# Side-chain substitutions in a nanobody directed at a sporulation protein A homolog

A protein surface that mixes charged and nonpolar groups poses a chemical dilemma: a binder must cover the hydrocarbon without stripping water from polar groups that it cannot partner. The site examined here, on the Stage 0 sporulation protein A homolog of a Lachnospiraceae bacterium, presented such a mixture across helices, strand and loops. All structures and binding effects described below were computed rather than measured, and remain predictions however plausible they seem.

Target sequence: MKRILIIDDSPFIYKEVAATLEGLDYEVIGHAKSGEEGIAMVQELQPDIITLDIVMPGIDGIETAQKLIEIAPNTKIVMLSSLCDHDTVSEVESLGLKYLVSKPIEKEVLIETLEKVCKE

Starting nanobody: QVQLQESGGGLVQAGGSLRLSCAASGSIGRLVWMGWYRQAPGKEREQVAGIKSDGRTNYADSVKGRFTISRDNDTVYLQMNSLKPEDTAVYYCAAVYYTDDILTILGSYWGQGTQVTVSS

Backbone model:
Amino acid sequence: MKRILIIDDSPFIYKEVAATLEGLDYEVIGHAKSGEEGIAMVQELQPDIITLDIVMPGIDGIETAQKLIEIAPNTKIVMLSSLCDHDTVSEVESLGLKYLVSKPIEKEVLIETLEKVCKE
Amino acid sequence: QVQLQESGGGLVQAGGSLRLSCAASGSIGRLVWMGWYRQAPGKEREQVAGIKSDGRTNYADSVKGRFTISRDNDTVYLQMNSLKPEDTAVYYCAAVYYTDDILTILGSYWGQGTQVTVSS
């Protein structure tokens, strides 16, 4: 059972992710609605996987990811974004991250991404 | 690997029109985004227009109302009307695809560029 923390300012993302993963070997253990909240929750909950939105008020997902890489280097990060243009992909890659899922979330893509992340 | 091939650039008088085309080929995964960038001498490369796989479009303020992006499968077009000398640049096609066999990793790609010159 892999433990997932969601960092996303959307009030609906928890239900969307939980429904996608129903019956699978994942548990959503929390939902942070800002990058700042997410950083604190990572330390408290110690998740296996983080799903992290890019566009958020306060610190954005890129800045949040930079901090998470530093403080939780063994936690896997999957970026989520409604914007997946060339610039966004390049920026995520510059952090050393390779998993970015486009919103709206497609069930097959999210499940396959999480399977890949867990085999690392 | 995805290869992008631009065509349609050239010399045109101010007020004229050009249509750029860009075809993607190679080991094509699932399309996420295609778009056009441009770079004038001495300036930074800027995004001109983009189109997501779901058909949503975006434009730079400097080209709104004059340029139209459209897509047919893995070919993207840029219709450029009412051209101005300030539109003179090398235009680059860009695309984002899922590149993994299991559709889990986004890759971003550039074309070689095509010159557009607008004479006054």

Numbering is sequential along each chain and follows no antibody scheme. Target residues are identified as such, and all others belong to the nanobody. Each mutant was compared with the parent, the best design at that point, which changed only where stated.

## I105Y + Y109F

In CDR3, Ile105 rested against target Tyr99, while Tyr109 grazed target His86. The pair of substitutions was predicted to be tolerated, without benefit, and was not retained. Tyr105 hydrogen-bonded to target Glu93 and lay against target Lys98, perhaps offsetting a bond lost between Lys52 and the backbone of target Lys103.

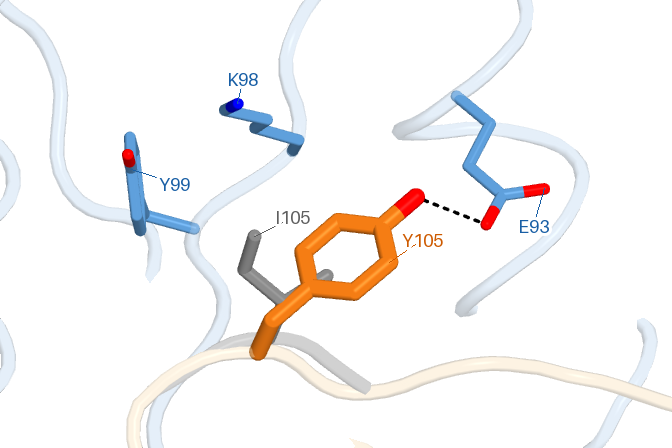
I105Y beside target Glu93, Lys98 and Tyr99, with the old side chain gray, the new one orange and target residues blue. Dashes in these pictures mark polar contacts in a single prediction; some don't hold up in repeat predictions, and the text doesn't count them.

## L103I + S108R

Leu103 in CDR3 brushed target Val109 and Glu112, and Ser108 sat against the helical target residues His86 and Val89. This mutant was predicted to be severely damaging and could not be placed reliably on the target. Arginine may have been too long for the space, although its effect was not isolated.

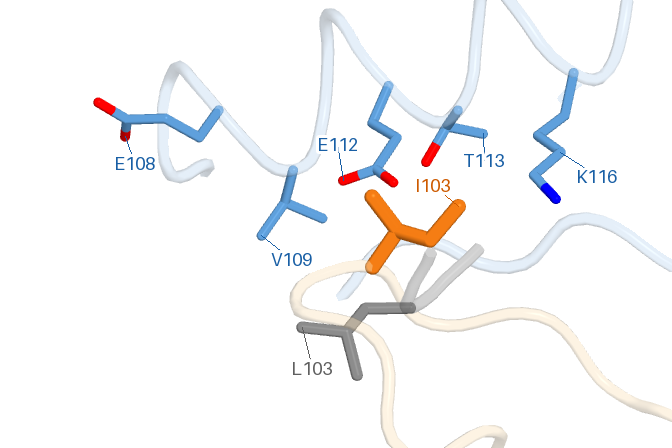
L103I near target Val109, Glu112, Thr113 and Lys116.

## R30D + W33H + S108Q

In CDR1, Arg30 formed a salt bridge with target Glu106 and Trp33 covered target Asp85 and His86; Ser108 adjoined the same histidine. Replacing all three was predicted to be highly damaging. No dependable complex emerged, so charge repulsion and reduced aromatic cover remained only possible explanations.

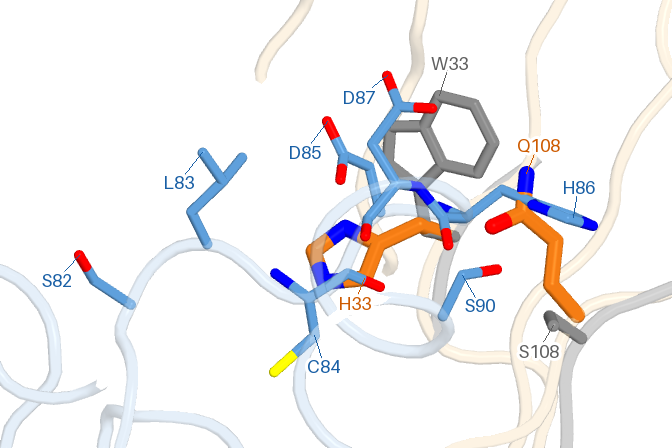
W33H and S108Q, overlaid on the parent's pose, with target Asp85, His86 and Ser90.

## V96L + I105Y

Val96 in CDR3 nestled among target Asp85, His86 and Val89, and Ile105 met target Tyr99. The predicted effect was strongly damaging, leaving the binding geometry uncertain. Because Tyr105 had been tolerated earlier, suspicion fell on Leu96, which may have overfilled a snug space.

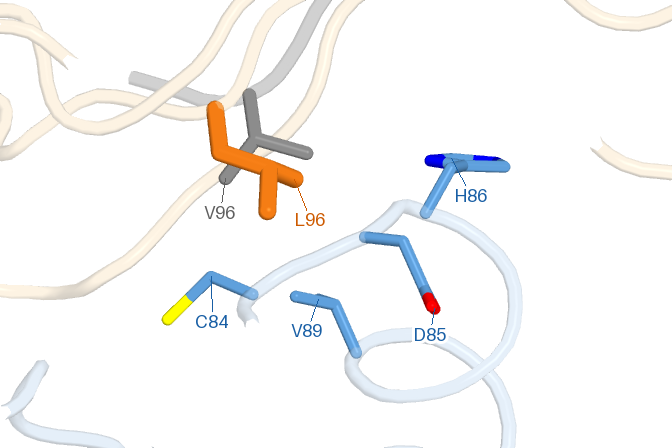
V96L among target Cys84, Asp85, His86 and Val89.

## R56K + T104V + L106F

Arg56 in CDR2 skimmed target Lys103 and Pro104. In CDR3, Thr104 lay along target Glu112, Thr113 and Lys116, and Leu106 against target Cys84, Val89 and Leu100. The combination was predicted to be tolerated, roughly matching the parent without replacing it. Val104 now met target Tyr99, while Phe106 kept only target Val89, suggesting a rearrangement of nonpolar contact with no net gain.

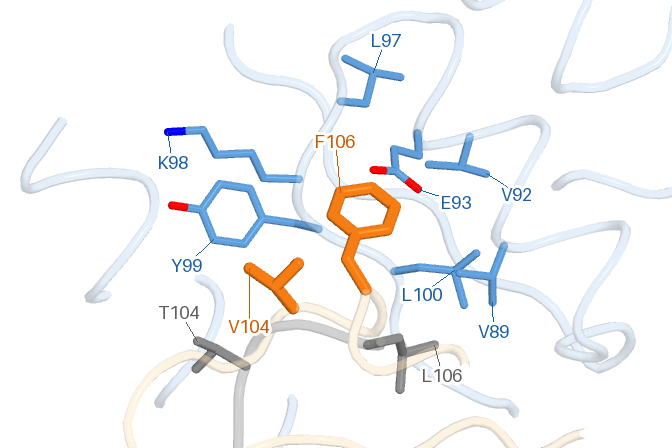
L106F and T104V with target Val89, Tyr99 and Leu100.

## Y98D + Y109H

Tyr98 in CDR3 hydrogen-bonded to the backbone of target Ser102 and leaned on target Val109; Tyr109 scarcely reached target His86. These substitutions were predicted to be very damaging, and no trustworthy pose was found. Placing a carboxylate on a partly nonpolar patch was one plausible cost.

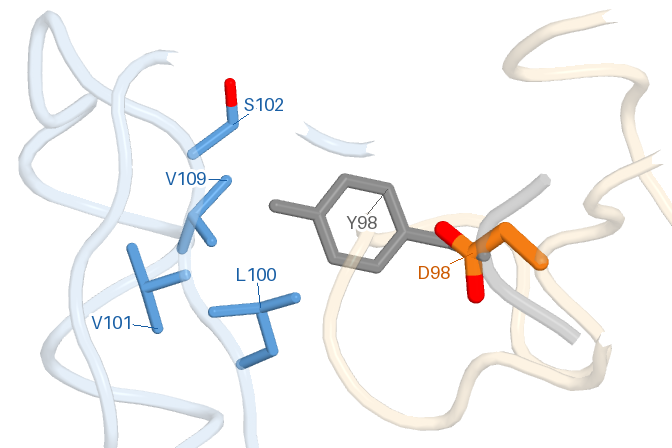
Y98D near target Leu100, Ser102 and Val109.

## G107P + S108L

Gly107 in CDR3 lightly touched target Glu93, next to Ser108 on target His86 and Val89. The change was predicted to be severely damaging, with no reliable placement. Proline could have restricted the loop, or leucine could have crowded the target helix.

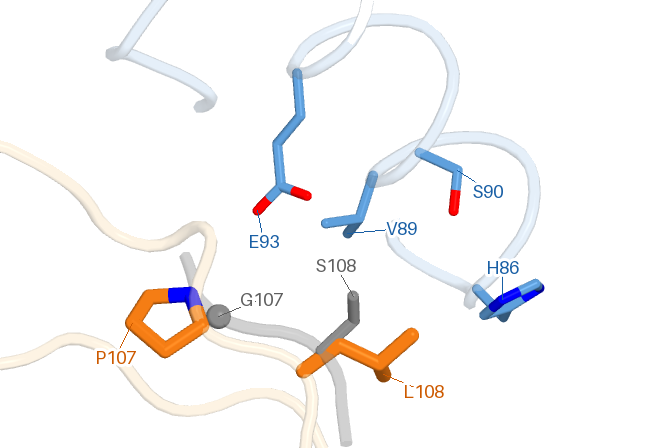
G107P and S108L facing target His86, Val89, Ser90 and Glu93.

## R30S + A94W + T104L

Arg30 paired with target Glu106, Ala94 at the base of CDR3 abutted target His86, and Thr104 contacted the target helix bearing Lys116. Together the substitutions were predicted to be highly damaging. The pose was unresolved, but fitting tryptophan into an alanine's space seemed a likely difficulty.

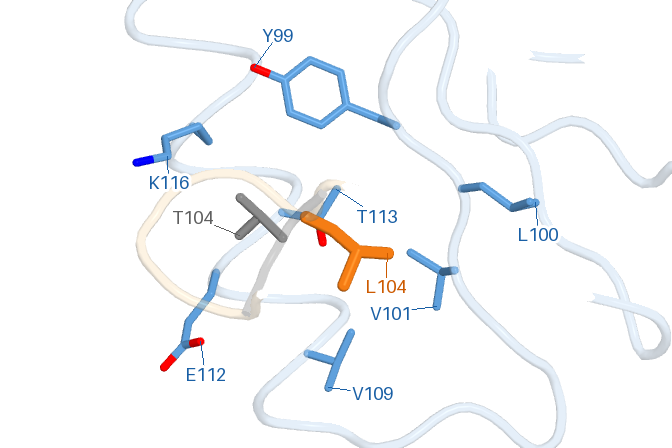
T104L, overlaid on the parent's pose, near target Tyr99, Glu112, Thr113 and Lys116.

## Y98H + L106Q

Tyr98 engaged target Ser102 and Val109, while Leu106 covered target Cys84, Val89 and Leu100. This mutant was predicted to be damaging. His98 only grazed target Leu100, Gln106 found no stable partner, and Thr104 lost its packing with target Thr113 and Lys116. The more polar replacements probably suited this hydrophobic surface poorly.

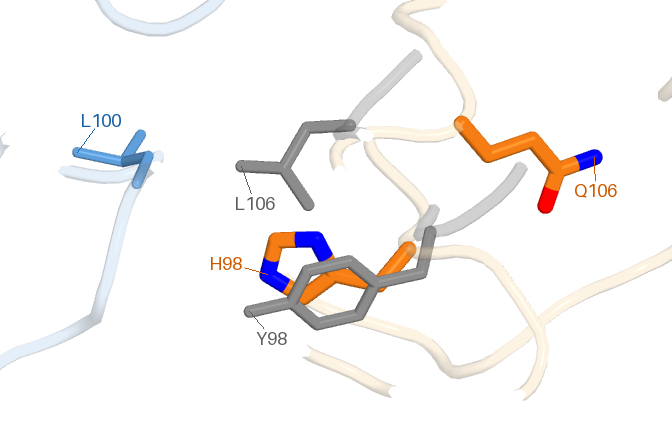
L106Q and Y98H near target Leu100, with the parent overlaid on the mutant's pose.

## V32I + D100G

Val32 in CDR1 made marginal contact with target Cys84 and Ser102, and Asp100 in CDR3 formed a salt bridge with target Lys116. The pair was predicted to be advantageous, and this mutant became the parent. Ile32 settled against target Ser102, whereas Gly100 had no lasting contact. Closer packing or greater loop freedom may have outweighed the salt bridge, an interaction that often contributes little when exposed to water.

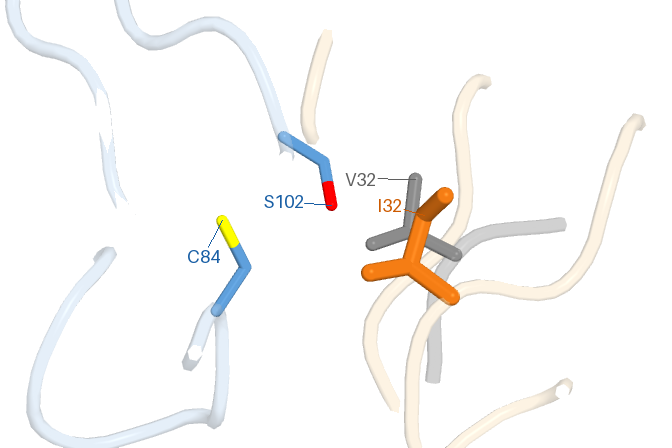
V32I beside target Cys84 and Ser102.

## I102V + L103G + T104V

In the new parent's CDR3, Ile102 and Leu103 only skirted the helix around target Glu112. Thr104 contacted target Thr113 and Lys116, hydrogen-bonding to the latter. The substitutions were predicted to be strongly advantageous, and all were carried forward.

Val102 remained peripheral and Gly103 had no steady partner, but Val104 lay against target Tyr99, Glu112, Thr113 and Lys116. Tyr98 also gained a hydrogen bond to the backbone of target Leu100. A trimmer loop may have seated better between strand and helix. Since T104V had earlier appeared in a neutral mutant, valine could not be credited alone.

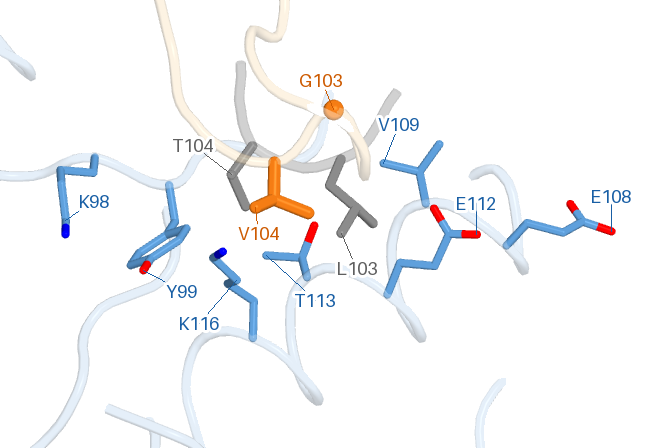
T104V and L103G with target Tyr99, Glu112, Thr113 and Lys116.

## R30Y + S108H

Arg30 still paired with target Glu106, and Ser108, beside target His86, now bonded to target Glu93 through both side chain and backbone. Their replacement was predicted to be very damaging. Tyr30 made no steady contact, although His108 hydrogen-bonded to target His86, Ser90 and Glu93. These gains apparently failed to repay the loss of the salt bridge and of bonds from Tyr98 and Tyr109.

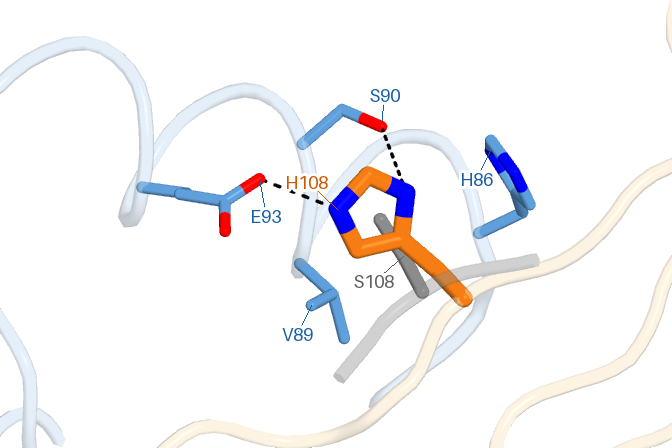
S108H against target His86, Val89, Ser90 and Glu93.

## Y98Q + S108L

Tyr98 bonded to the backbone of target Leu100 and Ser102, and Ser108 to target Glu93. A severely damaging effect was predicted. Gln98 merely brushed target Val109, and Leu108 spread over the target helix without serine's hydrogen bonds. Losing either the ring or those polar links could have been responsible.

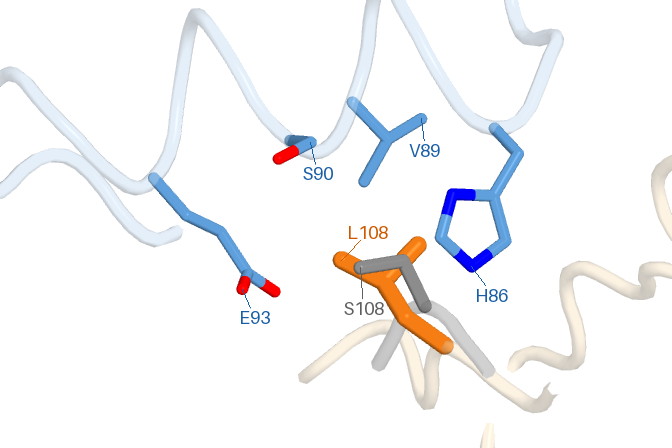
S108L against target His86, Val89, Ser90 and Glu93.

## K52R + I105V + S108A

Lys52 in CDR2 bonded to the backbone of target Ser82 and Lys103, Ile105 lay loosely near target Lys98 and Tyr99, and Ser108 held target Glu93. The set was predicted to be strongly damaging. Arg52 preserved the backbone bonds and Val105 stayed marginal, while Ala108 no longer bonded to target Glu93. That loss offered a plausible but unisolated cause.

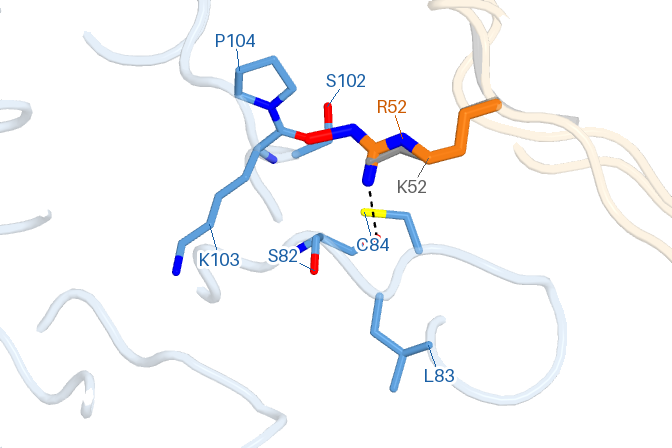
K52R near target Ser82, Cys84 and Lys103.

## D54N + Y98F

Asp54 in CDR2 just reached target Pro104, while Tyr98 touched target Val109 and bonded to the backbone of target Leu100 and Ser102. Predicted to be advantageous, this mutant became the parent. Asn54 had no persistent contact, and Phe98 rested on target Leu100. Elsewhere, Asp101 gained a salt bridge with target Lys116 and Ile105 reached target Val92. The hydroxyl thus seemed dispensable, and its removal may have let CDR3 resettle.

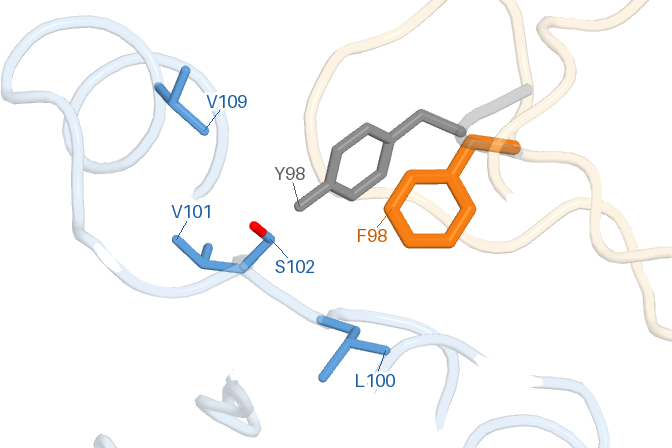
Y98F with target Leu100, Ser102 and Val109.

## V102G + V104S

Val102 now lay against target Val109 and Glu112, and Val104 against target Tyr99 and Lys116. Exchanging both valines was predicted to be highly damaging. The new residues contacted only target Lys116, and Phe98 lost its packing with target Leu100, consistent with too little hydrocarbon remaining to seat the loop.

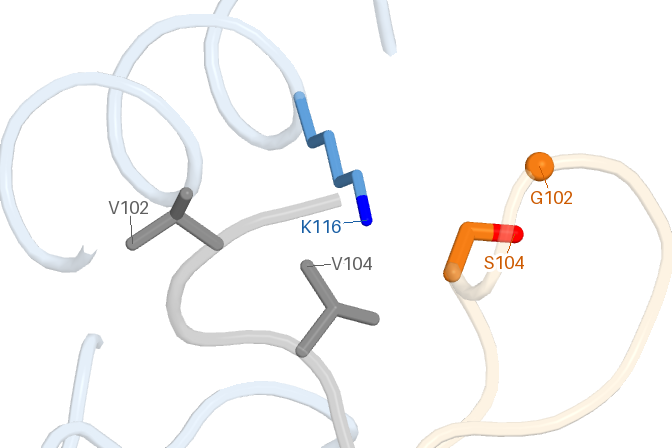
V102G and V104S near target Lys116, with the parent overlaid on the mutant's pose.

## W33F + Y109F

Trp33 spanned target Cys84, Asp85 and His86, and the backbone of Tyr109 bonded to that histidine. The outcome was predicted to be damaging. Phe109 kept its bond, but Phe33 covered only target Asp85, and Tyr37 lost its bond to the backbone of target Asp87. As Y109F had been tolerated before, the smaller ring at position 33 was the likelier cause.

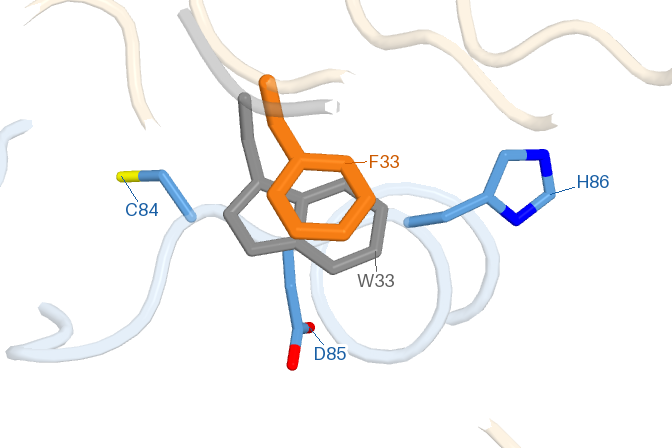
W33F over target Cys84, Asp85 and His86.

## V96L + G103M

Val96 fitted against target Asp85, His86 and Val89, and Gly103 shared a backbone hydrogen bond with target Leu100. The mutant was predicted to be severely damaging and yielded no credible pose. Leucine may again have caused crowding, although methionine could also have disfavored a conformation open to glycine.

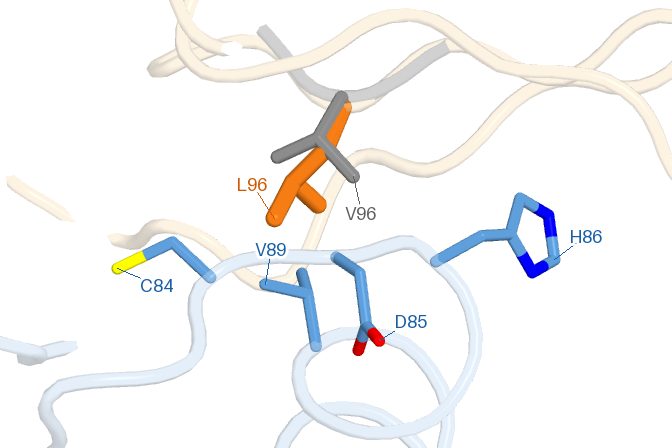
V96L, overlaid on the parent's pose, with target Asp85, His86 and Val89.

## D101K + Y109K

Asp101 in CDR3 paired with target Lys116, and the Tyr109 backbone bonded to target His86. Introducing the lysines was predicted to be strongly damaging. Both interactions disappeared, Lys101 lay against target Glu112 instead, and Ser108 lost its backbone bond to target Glu93. Charge reversal may have helped to displace the loop.

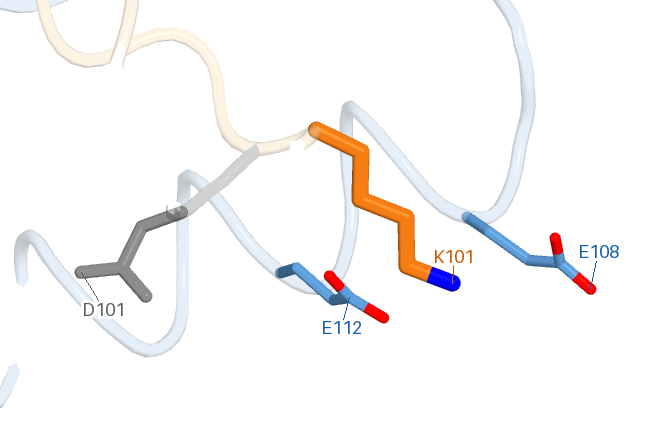
D101K near target Glu108 and Glu112, with the parent overlaid on the mutant's pose.

## V32I + D54N + Y98F + D100G + I102V + L103G + T104V

The best design combined these substitutions. It was predicted to be far better than the starting nanobody, and its interface was modelled with confidence.

Final sequence: QVQLQESGGGLVQAGGSLRLSCAASGSIGRLIWMGWYRQAPGKEREQVAGIKSNGRTNYADSVKGRFTISRDNDTVYLQMNSLKPEDTAVYYCAAVYFTGDVGVILGSYWGQGTQVTVSS

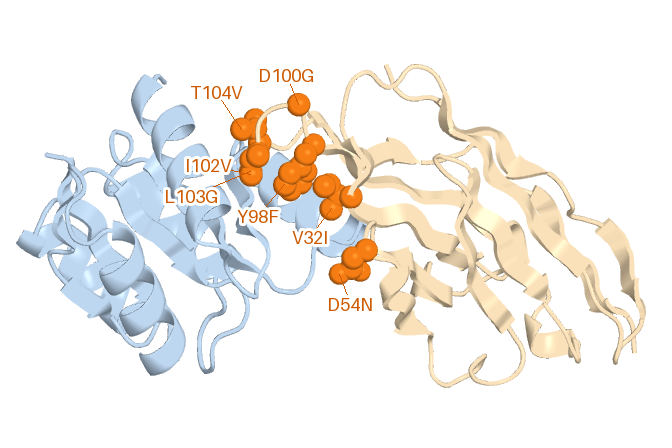
The final complex, with the target pale blue, the nanobody pale orange and side chains differing from the start as orange spheres.

The predictions favored a close enclosure of target Asp85, His86 and Asp87, built from aromatic Trp33, Tyr37 and Trp110, compact Ala94 and Val96, and hydrogen-bonding Gln47. They also favored a small hydroxyl side chain at position 108, facing target Glu93. Every mutant that replaced this serine fared far worse, although each carried other substitutions.

Along the target strand and adjacent helices, the preferred CDR3 offered nonpolar Phe98, Val102, Val104 and Ile105, backbone hydrogen bonds from Gly103 and Ile105, and an acidic Asp101 opposite target Lys116. As far as grouped substitutions could show, the predictions argued against added bulk at positions 94 and 96, a smaller ring at 33, strongly polar replacements at 98 and 106, loss of hydrocarbon from the valines at 102 and 104, and a positive charge at 101.